Researcher: The target is a Uma2 family endonuclease from a Verrucomicrobiota bacterium.

Target sequence: METTIAVEQTEPEVRLRKFTIAEYYKMAEAGILAWKERVELLDGHILQMTPIGDRHENILDTLIGIFGDQRKSRYAIRANGPIRIPDFSEPQPDLTLYRRGVRTHPTPKDIHLVIEVSETTLRYDSGRKKTVYERGGIREYWIIDVKQKTIIVHRLEDDRYRVTTHKGEAISPHDFPDVAVNLNNLF

Starting nanobody, numbered sequentially: QVQLQESGGGLVQTGGSLRLSCKASGRTSGIRFMAWSRQAPGKQREFVASIAVDDGDTYYSGSVKGRFTVSRDNAKETVYLQMNDLKPEDSAVYYCAALVLVRYEGVNIFALYWGRGTQVTVSS

The predicted pose of the binder on its target:
Amino acid sequence: METTIAVEQTEPEVRLRKFTIAEYYKMAEAGILAWKERVELLDGHILQMTPIGDRHENILDTLIGIFGDQRKSRYAIRANGPIRIPDFSEPQPDLTLYRRGVRTHPTPKDIHLVIEVSETTLRYDSGRKKTVYERGGIREYWIIDVKQKTIIVHRLEDDRYRVTTHKGEAISPHDFPDVAVNLNNLF
Amino acid sequence: QVQLQESGGGLVQTGGSLRLSCKASGRTSGIRFMAWSRQAPGKQREFVASIAVDDGDTYYSGSVKGRFTVSRDNAKETVYLQMNDLKPEDSAVYYCAALVLVRYEGVNIFALYWGRGTQVTVSS
């Protein structure tokens, strides 16, 4: 808090002005960032998405298989695509499980689970991104910590995340207890 | 930090031309996009034209397409707006903007910088 506040309150306050989702799309309509950069909007900041390595993609492919094979028509799966958390966030999580039939980008009430596969971005995924998801009402948020070979599970209880860390075991989303992700097969 | 300074504004008659310049200074290596916007009194700031630094691709609003040309001189860190066939409705303060990639809390974000603006007045 103090360190972050001090940095944000110095010279670049105008530079760090929060972009709304509407402003974000106006830039795309003007040819700015559209088709040129992989970006996402988080808490009013437009983030450049990093290149994705083999370990990240292999883990994601495995997760898609696990959730796809066991879905039984209960949810849709979106990989590397936007979700919408008004008015200042449109992140592109690595994986989202959400209710079927949504015709727009999913919002928190549509979403069962958001997963981020974290290789080099753990501080951001467990910091500001976690805060945005928590405040926005994302019921369950998993961080796959590639380096530690763990899953950090966040489950929303009374507007706050209860956080648990899992290693070497099988875990399931709260909403789908029959859908097992075996950590021994993921890394 | 990036600082942007516009120049070339002034008074011109309908049908005339002006060339605006915007010189970037400071930490300019992170600039990924540059743009022109304008604001007439009592109106919202509106997009005019943009240019991508990497490949030079340009985009124009419908109201200026075919009349205005945006370009960039990388060696001088300067973007230009050539405005031809000017009309009274083009009268506004013209602002230069730069979208700059900066490091923030361990990730790269885009920060937007604005110049102070330069007045263009098109008389009938």

Modeller: Every structure and outcome here is a computed prediction, not a laboratory measurement.

Researcher: In the first round, how would you classify the nanobody swaps p.Phe33Ser, p.Ser50Asn, p.Tyr59Trp and p.Val102Asn?

Modeller: Affinity-reducing, by prediction. In CDR1, Phe33 lies against the target's Ile32, Leu33, Lys36 and Glu37, whereas little serine only grazes Ile32. In CDR2, Asn50 loses serine's hydrogen bond to the target's Ala30 backbone. Either loss could matter.

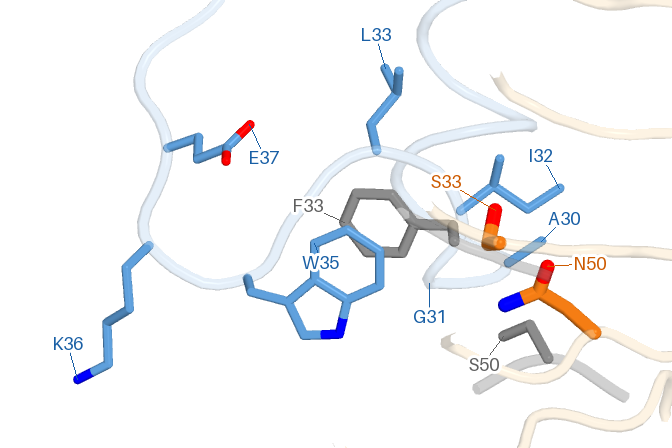
The p.Phe33Ser and p.Ser50Asn swaps near target Ala30, Ile32, Leu33, Lys36 and Glu37, with old side chains gray, new ones orange and target residues blue. Dashes in these pictures mark polar contacts in a single prediction; the description keeps to bonds found in a majority of the models.

Researcher: Do p.Asp57Trp and p.Leu112Ser damage binding?

Modeller: They do; predicted binding suffers badly, with no reliable placement of the nanobody. Tryptophan cannot replace Asp57's salt bridge to target Lys36, and serine lacks the greasy surface that Leu112, in CDR3, offers target Phe19.

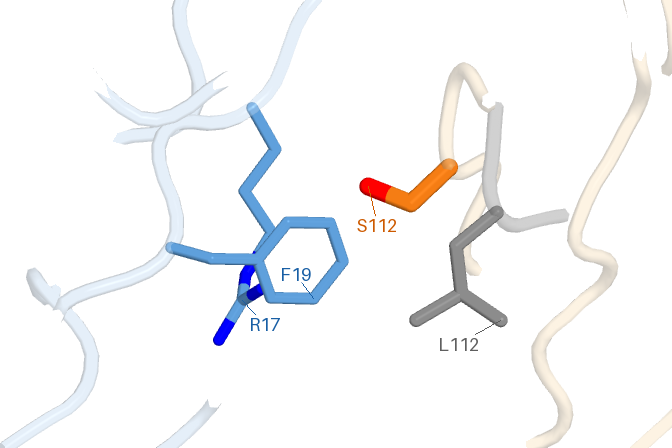
The p.Leu112Ser swap beside target Arg17 and Phe19.

Researcher: Which way does affinity move with p.Ser50Phe and p.Leu99Tyr?

Modeller: Sharply downward in the prediction, which finds no convincing arrangement. Ser50 bonds to target Ala30, and Leu99, in CDR3, touches target Leu33. Aromatic rings may crowd this patch.

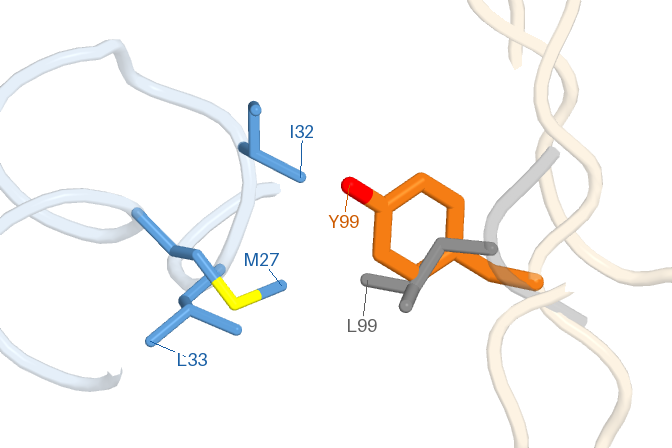
The p.Leu99Tyr swap near target Met27, Ile32 and Leu33.

Researcher: Would p.Ala52Asp, p.Leu99Met, p.Tyr104Asn and p.Glu105Asp be preferred over the best design so far?

Modeller: No, the starting design is predicted to bind better. Asp52 gains a salt bridge to target Lys36, and Met99 still touches target Leu33. But Asn104 gives up tyrosine's contacts with target Glu8, Leu16 and His45, and Asp105 pairs with target Arg123 instead of Arg128 as the nanobody moves.

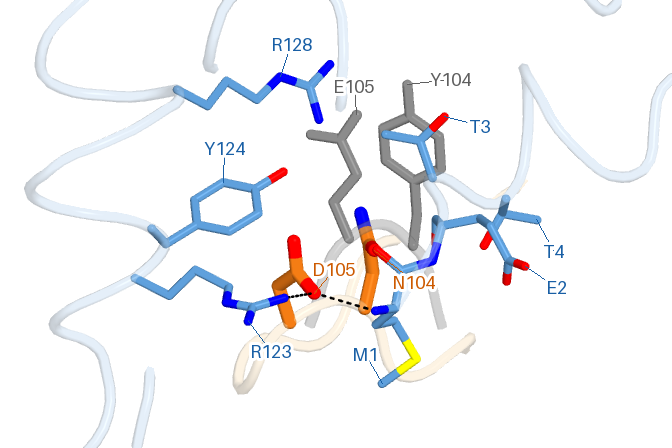
The p.Tyr104Asn and p.Glu105Asp swaps near target Arg123, Tyr124 and Arg128.

Researcher: Do p.Asp57Ser, p.Glu105Gly, p.Asn108Thr and p.Ile109Thr improve binding, or are they a liability?

Modeller: A major predicted liability, leaving no dependable complex. They remove the acids facing target Lys36 and Arg128, the amide bonding to target Gln48, and some hydrophobic bulk against target Ile46 and Leu47.

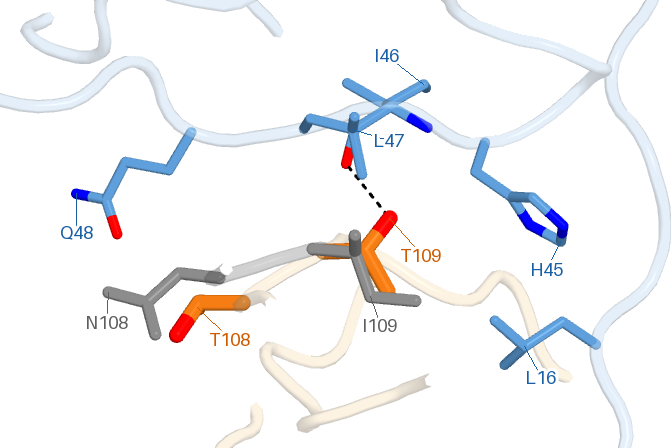
The p.Ile109Thr and p.Asn108Thr swaps beside target Ile46, Leu47 and Gln48.

Researcher: How would you classify p.Phe33Trp?

Modeller: Affinity-enhancing, by prediction, so it becomes the best design so far. Tryptophan keeps phenylalanine's contacts and adds a hydrogen bond to the target's Gly31 backbone. A broader ring with a hydrogen-bond donor seems to suit this partly greasy, partly polar loop.

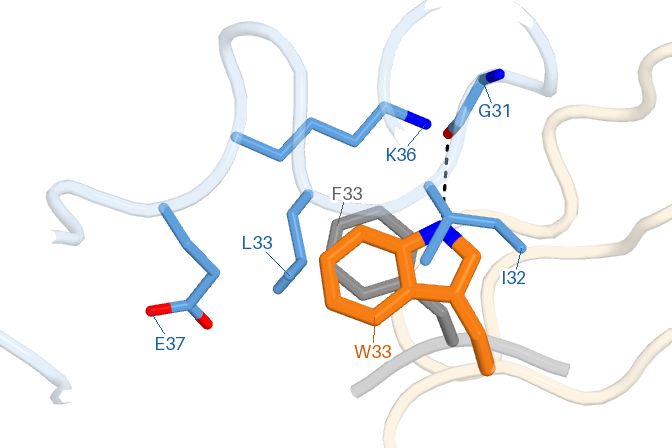
The p.Phe33Trp swap beside target Gly31, Ile32, Leu33, Lys36 and Glu37.

Researcher: Do p.Leu101Gln and p.Tyr113His harm binding?

Modeller: Yes, severely in the prediction. Leu101 rests against target Gln48, which glutamine hardly reaches, and the nanobody repositions. Neither residue at 113 holds a steady target contact, so the contacts leave the size of the drop unexplained.

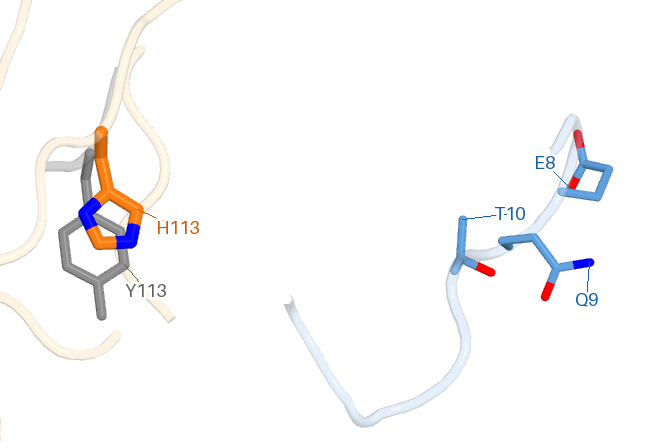
The p.Tyr113His swap with target Glu8, Gln9 and Thr10.

Researcher: Where does affinity go with p.Arg32Thr, p.Asp55Glu, p.Asn108Trp and p.Leu112Gln?

Modeller: Predicted affinity falls steeply. Glu55 keeps the charge but loses the salt bridge to target Lys36. Trp108 retains the backbone bond to target Gln48 but not the side-chain one. Gln112 still meets target Phe19, and nanobody position 32 has no lasting contact either way.

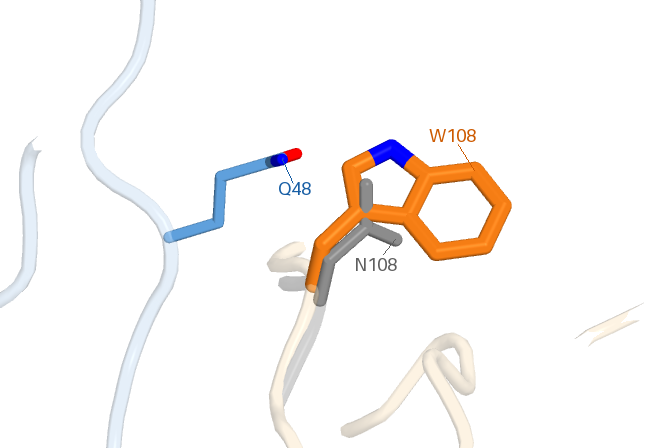
The p.Asn108Trp swap beside target Gln48.

Researcher: Would p.Tyr104Phe, p.Val107Arg, p.Ile109Val and p.Ala111Asp be preferred?

Modeller: Yes, this variant is predicted to bind better, and all four swaps carry forward. The nanobody resettles, with Phe104 touching target Leu16 as well as His45. Arg107 keeps valine's contacts with target Leu47 and Tyr124 and bonds to the Gln48 backbone. Asp111, where alanine had no steady partner, meets target Leu16 and bonds to the Arg17 backbone. These gains may together outweigh Val109's lighter contact with target Ile46 and Leu47.

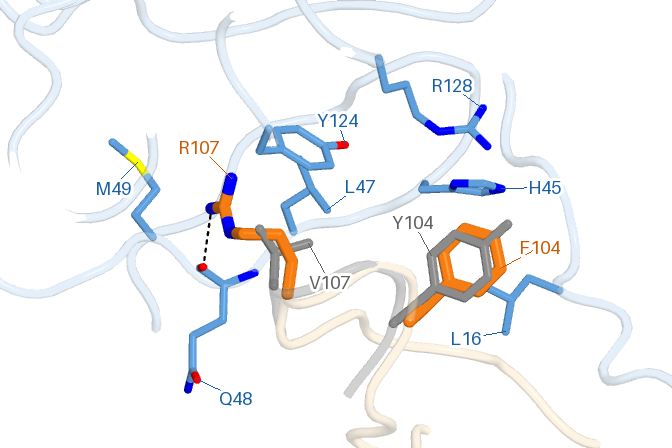
The p.Val107Arg and p.Tyr104Phe swaps among target Leu16, His45, Leu47, Gln48 and Tyr124.

Researcher: Are p.Ser50Thr and p.Leu99Val an improvement or a liability?

Modeller: A predicted improvement, and both are kept. Thr50 preserves the bond to target Ala30 and adds packing there, plausibly through its methyl group. Val99 trades target Met27 and Leu33 for Ile32. The nanobody's framework joins in, with Phe47 reaching target Met27 and Ile32, and Gln44 bonding to target Lys26.

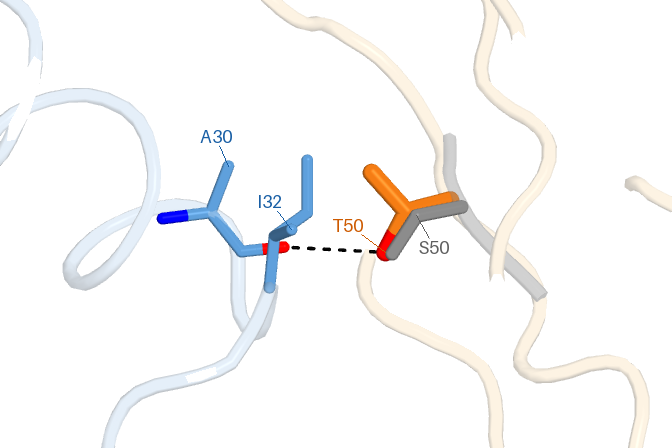
The p.Ser50Thr swap beside target Ala30 and Ile32.

Researcher: How would you classify p.Trp33Ser, p.Thr50Val, p.Tyr59Ser and p.Asn108Ser?

Modeller: Strongly affinity-reducing, by prediction. Ser33 exchanges broad ring contact for a bond to the target's Ile32 backbone. Val50 has no hydroxyl for target Ala30, Ser59 mostly loses tyrosine's contact with target Glu29 and Ala30, and Ser108 loses the side-chain bond to target Gln48.

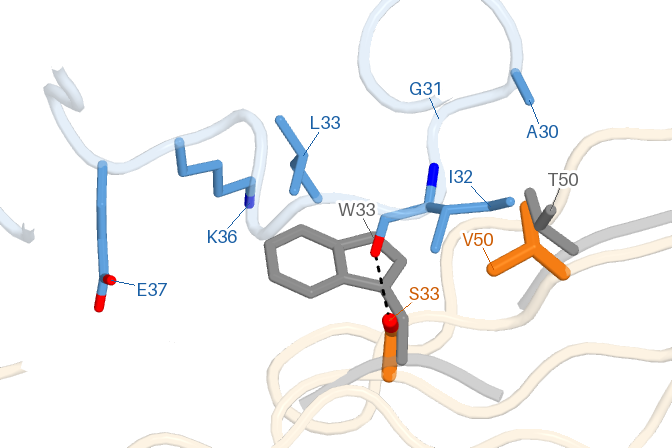
The p.Trp33Ser and p.Thr50Val swaps near target Ala30, Gly31, Ile32, Leu33 and Lys36.

Researcher: Do p.Trp33Asn and p.Glu105Asp damage binding?

Modeller: They do; modelled binding suffers greatly. Asn33 abandons tryptophan's partners and touches only target Trp35. Asp105 keeps the salt bridge to target Arg128, so the missing ring is the likelier cause.

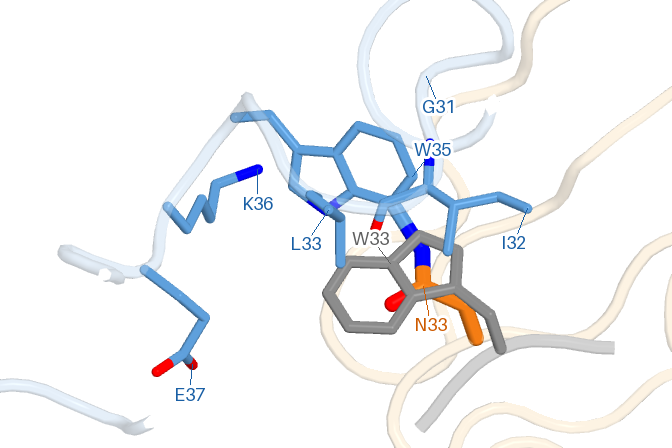
The p.Trp33Asn swap near target Ile32, Leu33, Trp35, Lys36 and Glu37.

Researcher: Which way does affinity move with p.Glu105Asn and p.Asp111Trp?

Modeller: Downward, as predicted here. Uncharged Asn105 cannot keep the salt bridge to target Arg128. Trp111 still touches target Leu16 but loses the bond to Arg17, and the nanobody sits differently.

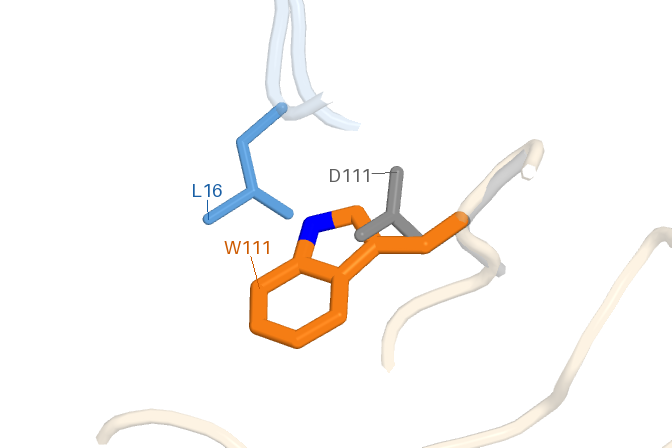
The p.Asp111Trp swap beside target Leu16, with the old binder overlaid on the new pose.

Researcher: Would p.Ala52Leu be preferred over the best design so far?

Modeller: No, it is predicted to bind far worse. Alanine only brushes target Lys36, while leucine presses against Ala34 and Lys36. But the nanobody's Trp33 loses Lys36, and its framework loses target Lys26 and Met27. The added bulk probably disturbs the surrounding fit.

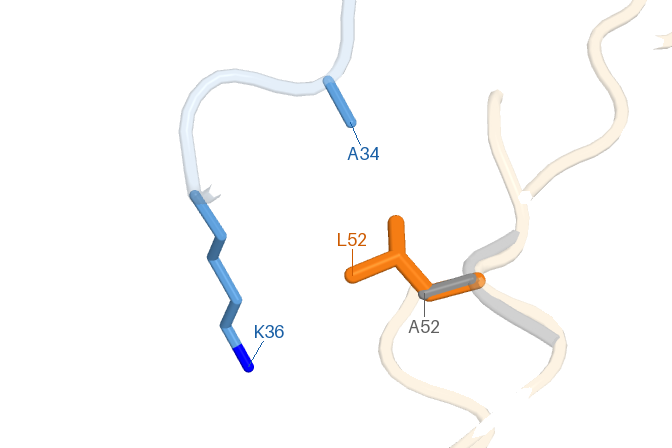
The p.Ala52Leu swap beside target Ala34 and Lys36, with the old binder overlaid on the new pose.

Researcher: Do p.Asp57Ser and p.Asp111Pro help or hinder?

Modeller: They hinder predicted binding. Ser57 offers target Lys36 a hydrogen bond in place of a salt bridge. Pro111 stays against target Leu16 but, lacking both a carboxylate and a backbone NH, loses the bond to Arg17.

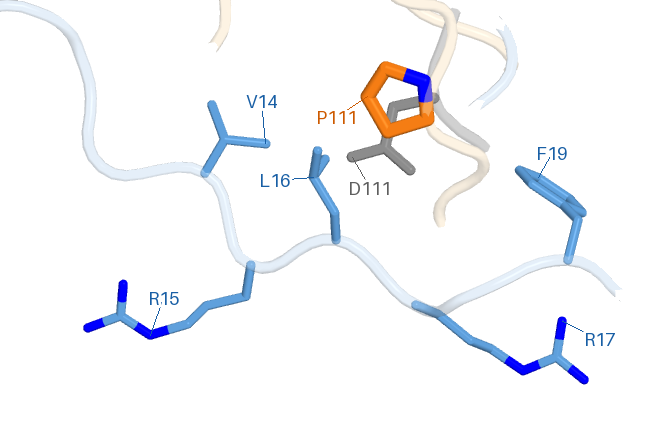
The p.Asp111Pro swap near target Leu16, Arg17 and Phe19.

Researcher: How would you classify p.Asn108Ser and p.Asp111Ser?

Modeller: Affinity-reducing, by prediction. Ser108 keeps only the backbone part of its hydrogen bonding with target Gln48. Ser111 loses the bond to target Arg17 and scarcely meets Leu16. Both side chains may be too short.

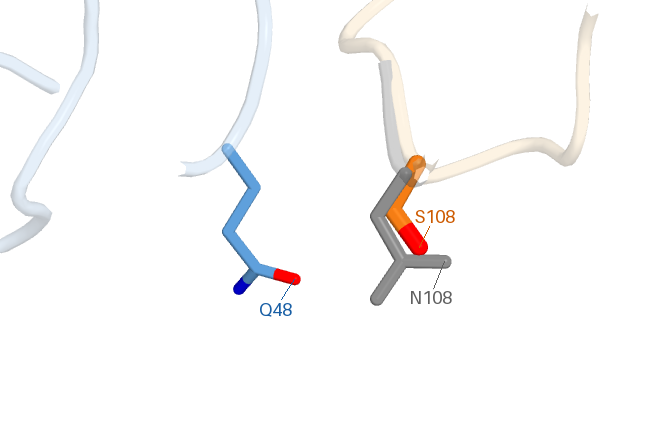
The p.Asn108Ser swap beside target Gln48.

Researcher: Which design comes out best overall?

Modeller: The one carrying p.Phe33Trp, p.Ser50Thr, p.Leu99Val, p.Tyr104Phe, p.Val107Arg, p.Ile109Val and p.Ala111Asp. It is predicted to bind far better than the start, with a confidently modelled interface.

Final sequence: QVQLQESGGGLVQTGGSLRLSCKASGRTSGIRWMAWSRQAPGKQREFVATIAVDDGDTYYSGSVKGRFTVSRDNAKETVYLQMNDLKPEDSAVYYCAAVVLVRFEGRNVFDLYWGRGTQVTVSS

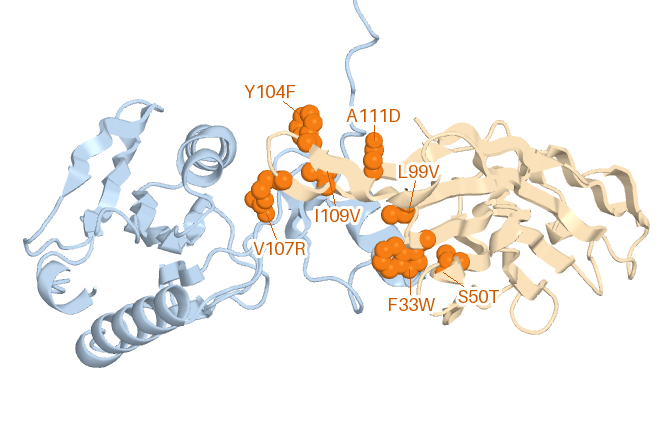
The final complex, with the target pale blue, the binder pale orange and side chains that differ from the start as orange spheres.

Researcher: What does this target want from a binder?

Modeller: Around the target's stretch from Ala30 to Glu37, the predictions favor tryptophan at nanobody position 33, a small hydroxyl-bearing residue at 50, alanine at 52 and a compact hydrophobic residue at 99. They favor aspartates at 55 and 57 for target Lys36, and glutamate at 105 for target Arg128.

Along the target strand from His45 to Gln48, they favor the nanobody's Phe104, Arg107 and Asn108, alongside Phe110, which is never varied but combines broad packing with a backbone bond to target Ile46. The nanobody's Asp111 and Leu112 cover target Leu16, Arg17 and Phe19.

They disfavor small polar residues at nanobody position 33, added bulk at 52, aromatics at 50 and 99, and giving up the salt bridges or the bonds made by Asn108 and Asp111. Only the preferences at 33 and 52 have support from single swaps; the rest are inferred from grouped changes and contacts.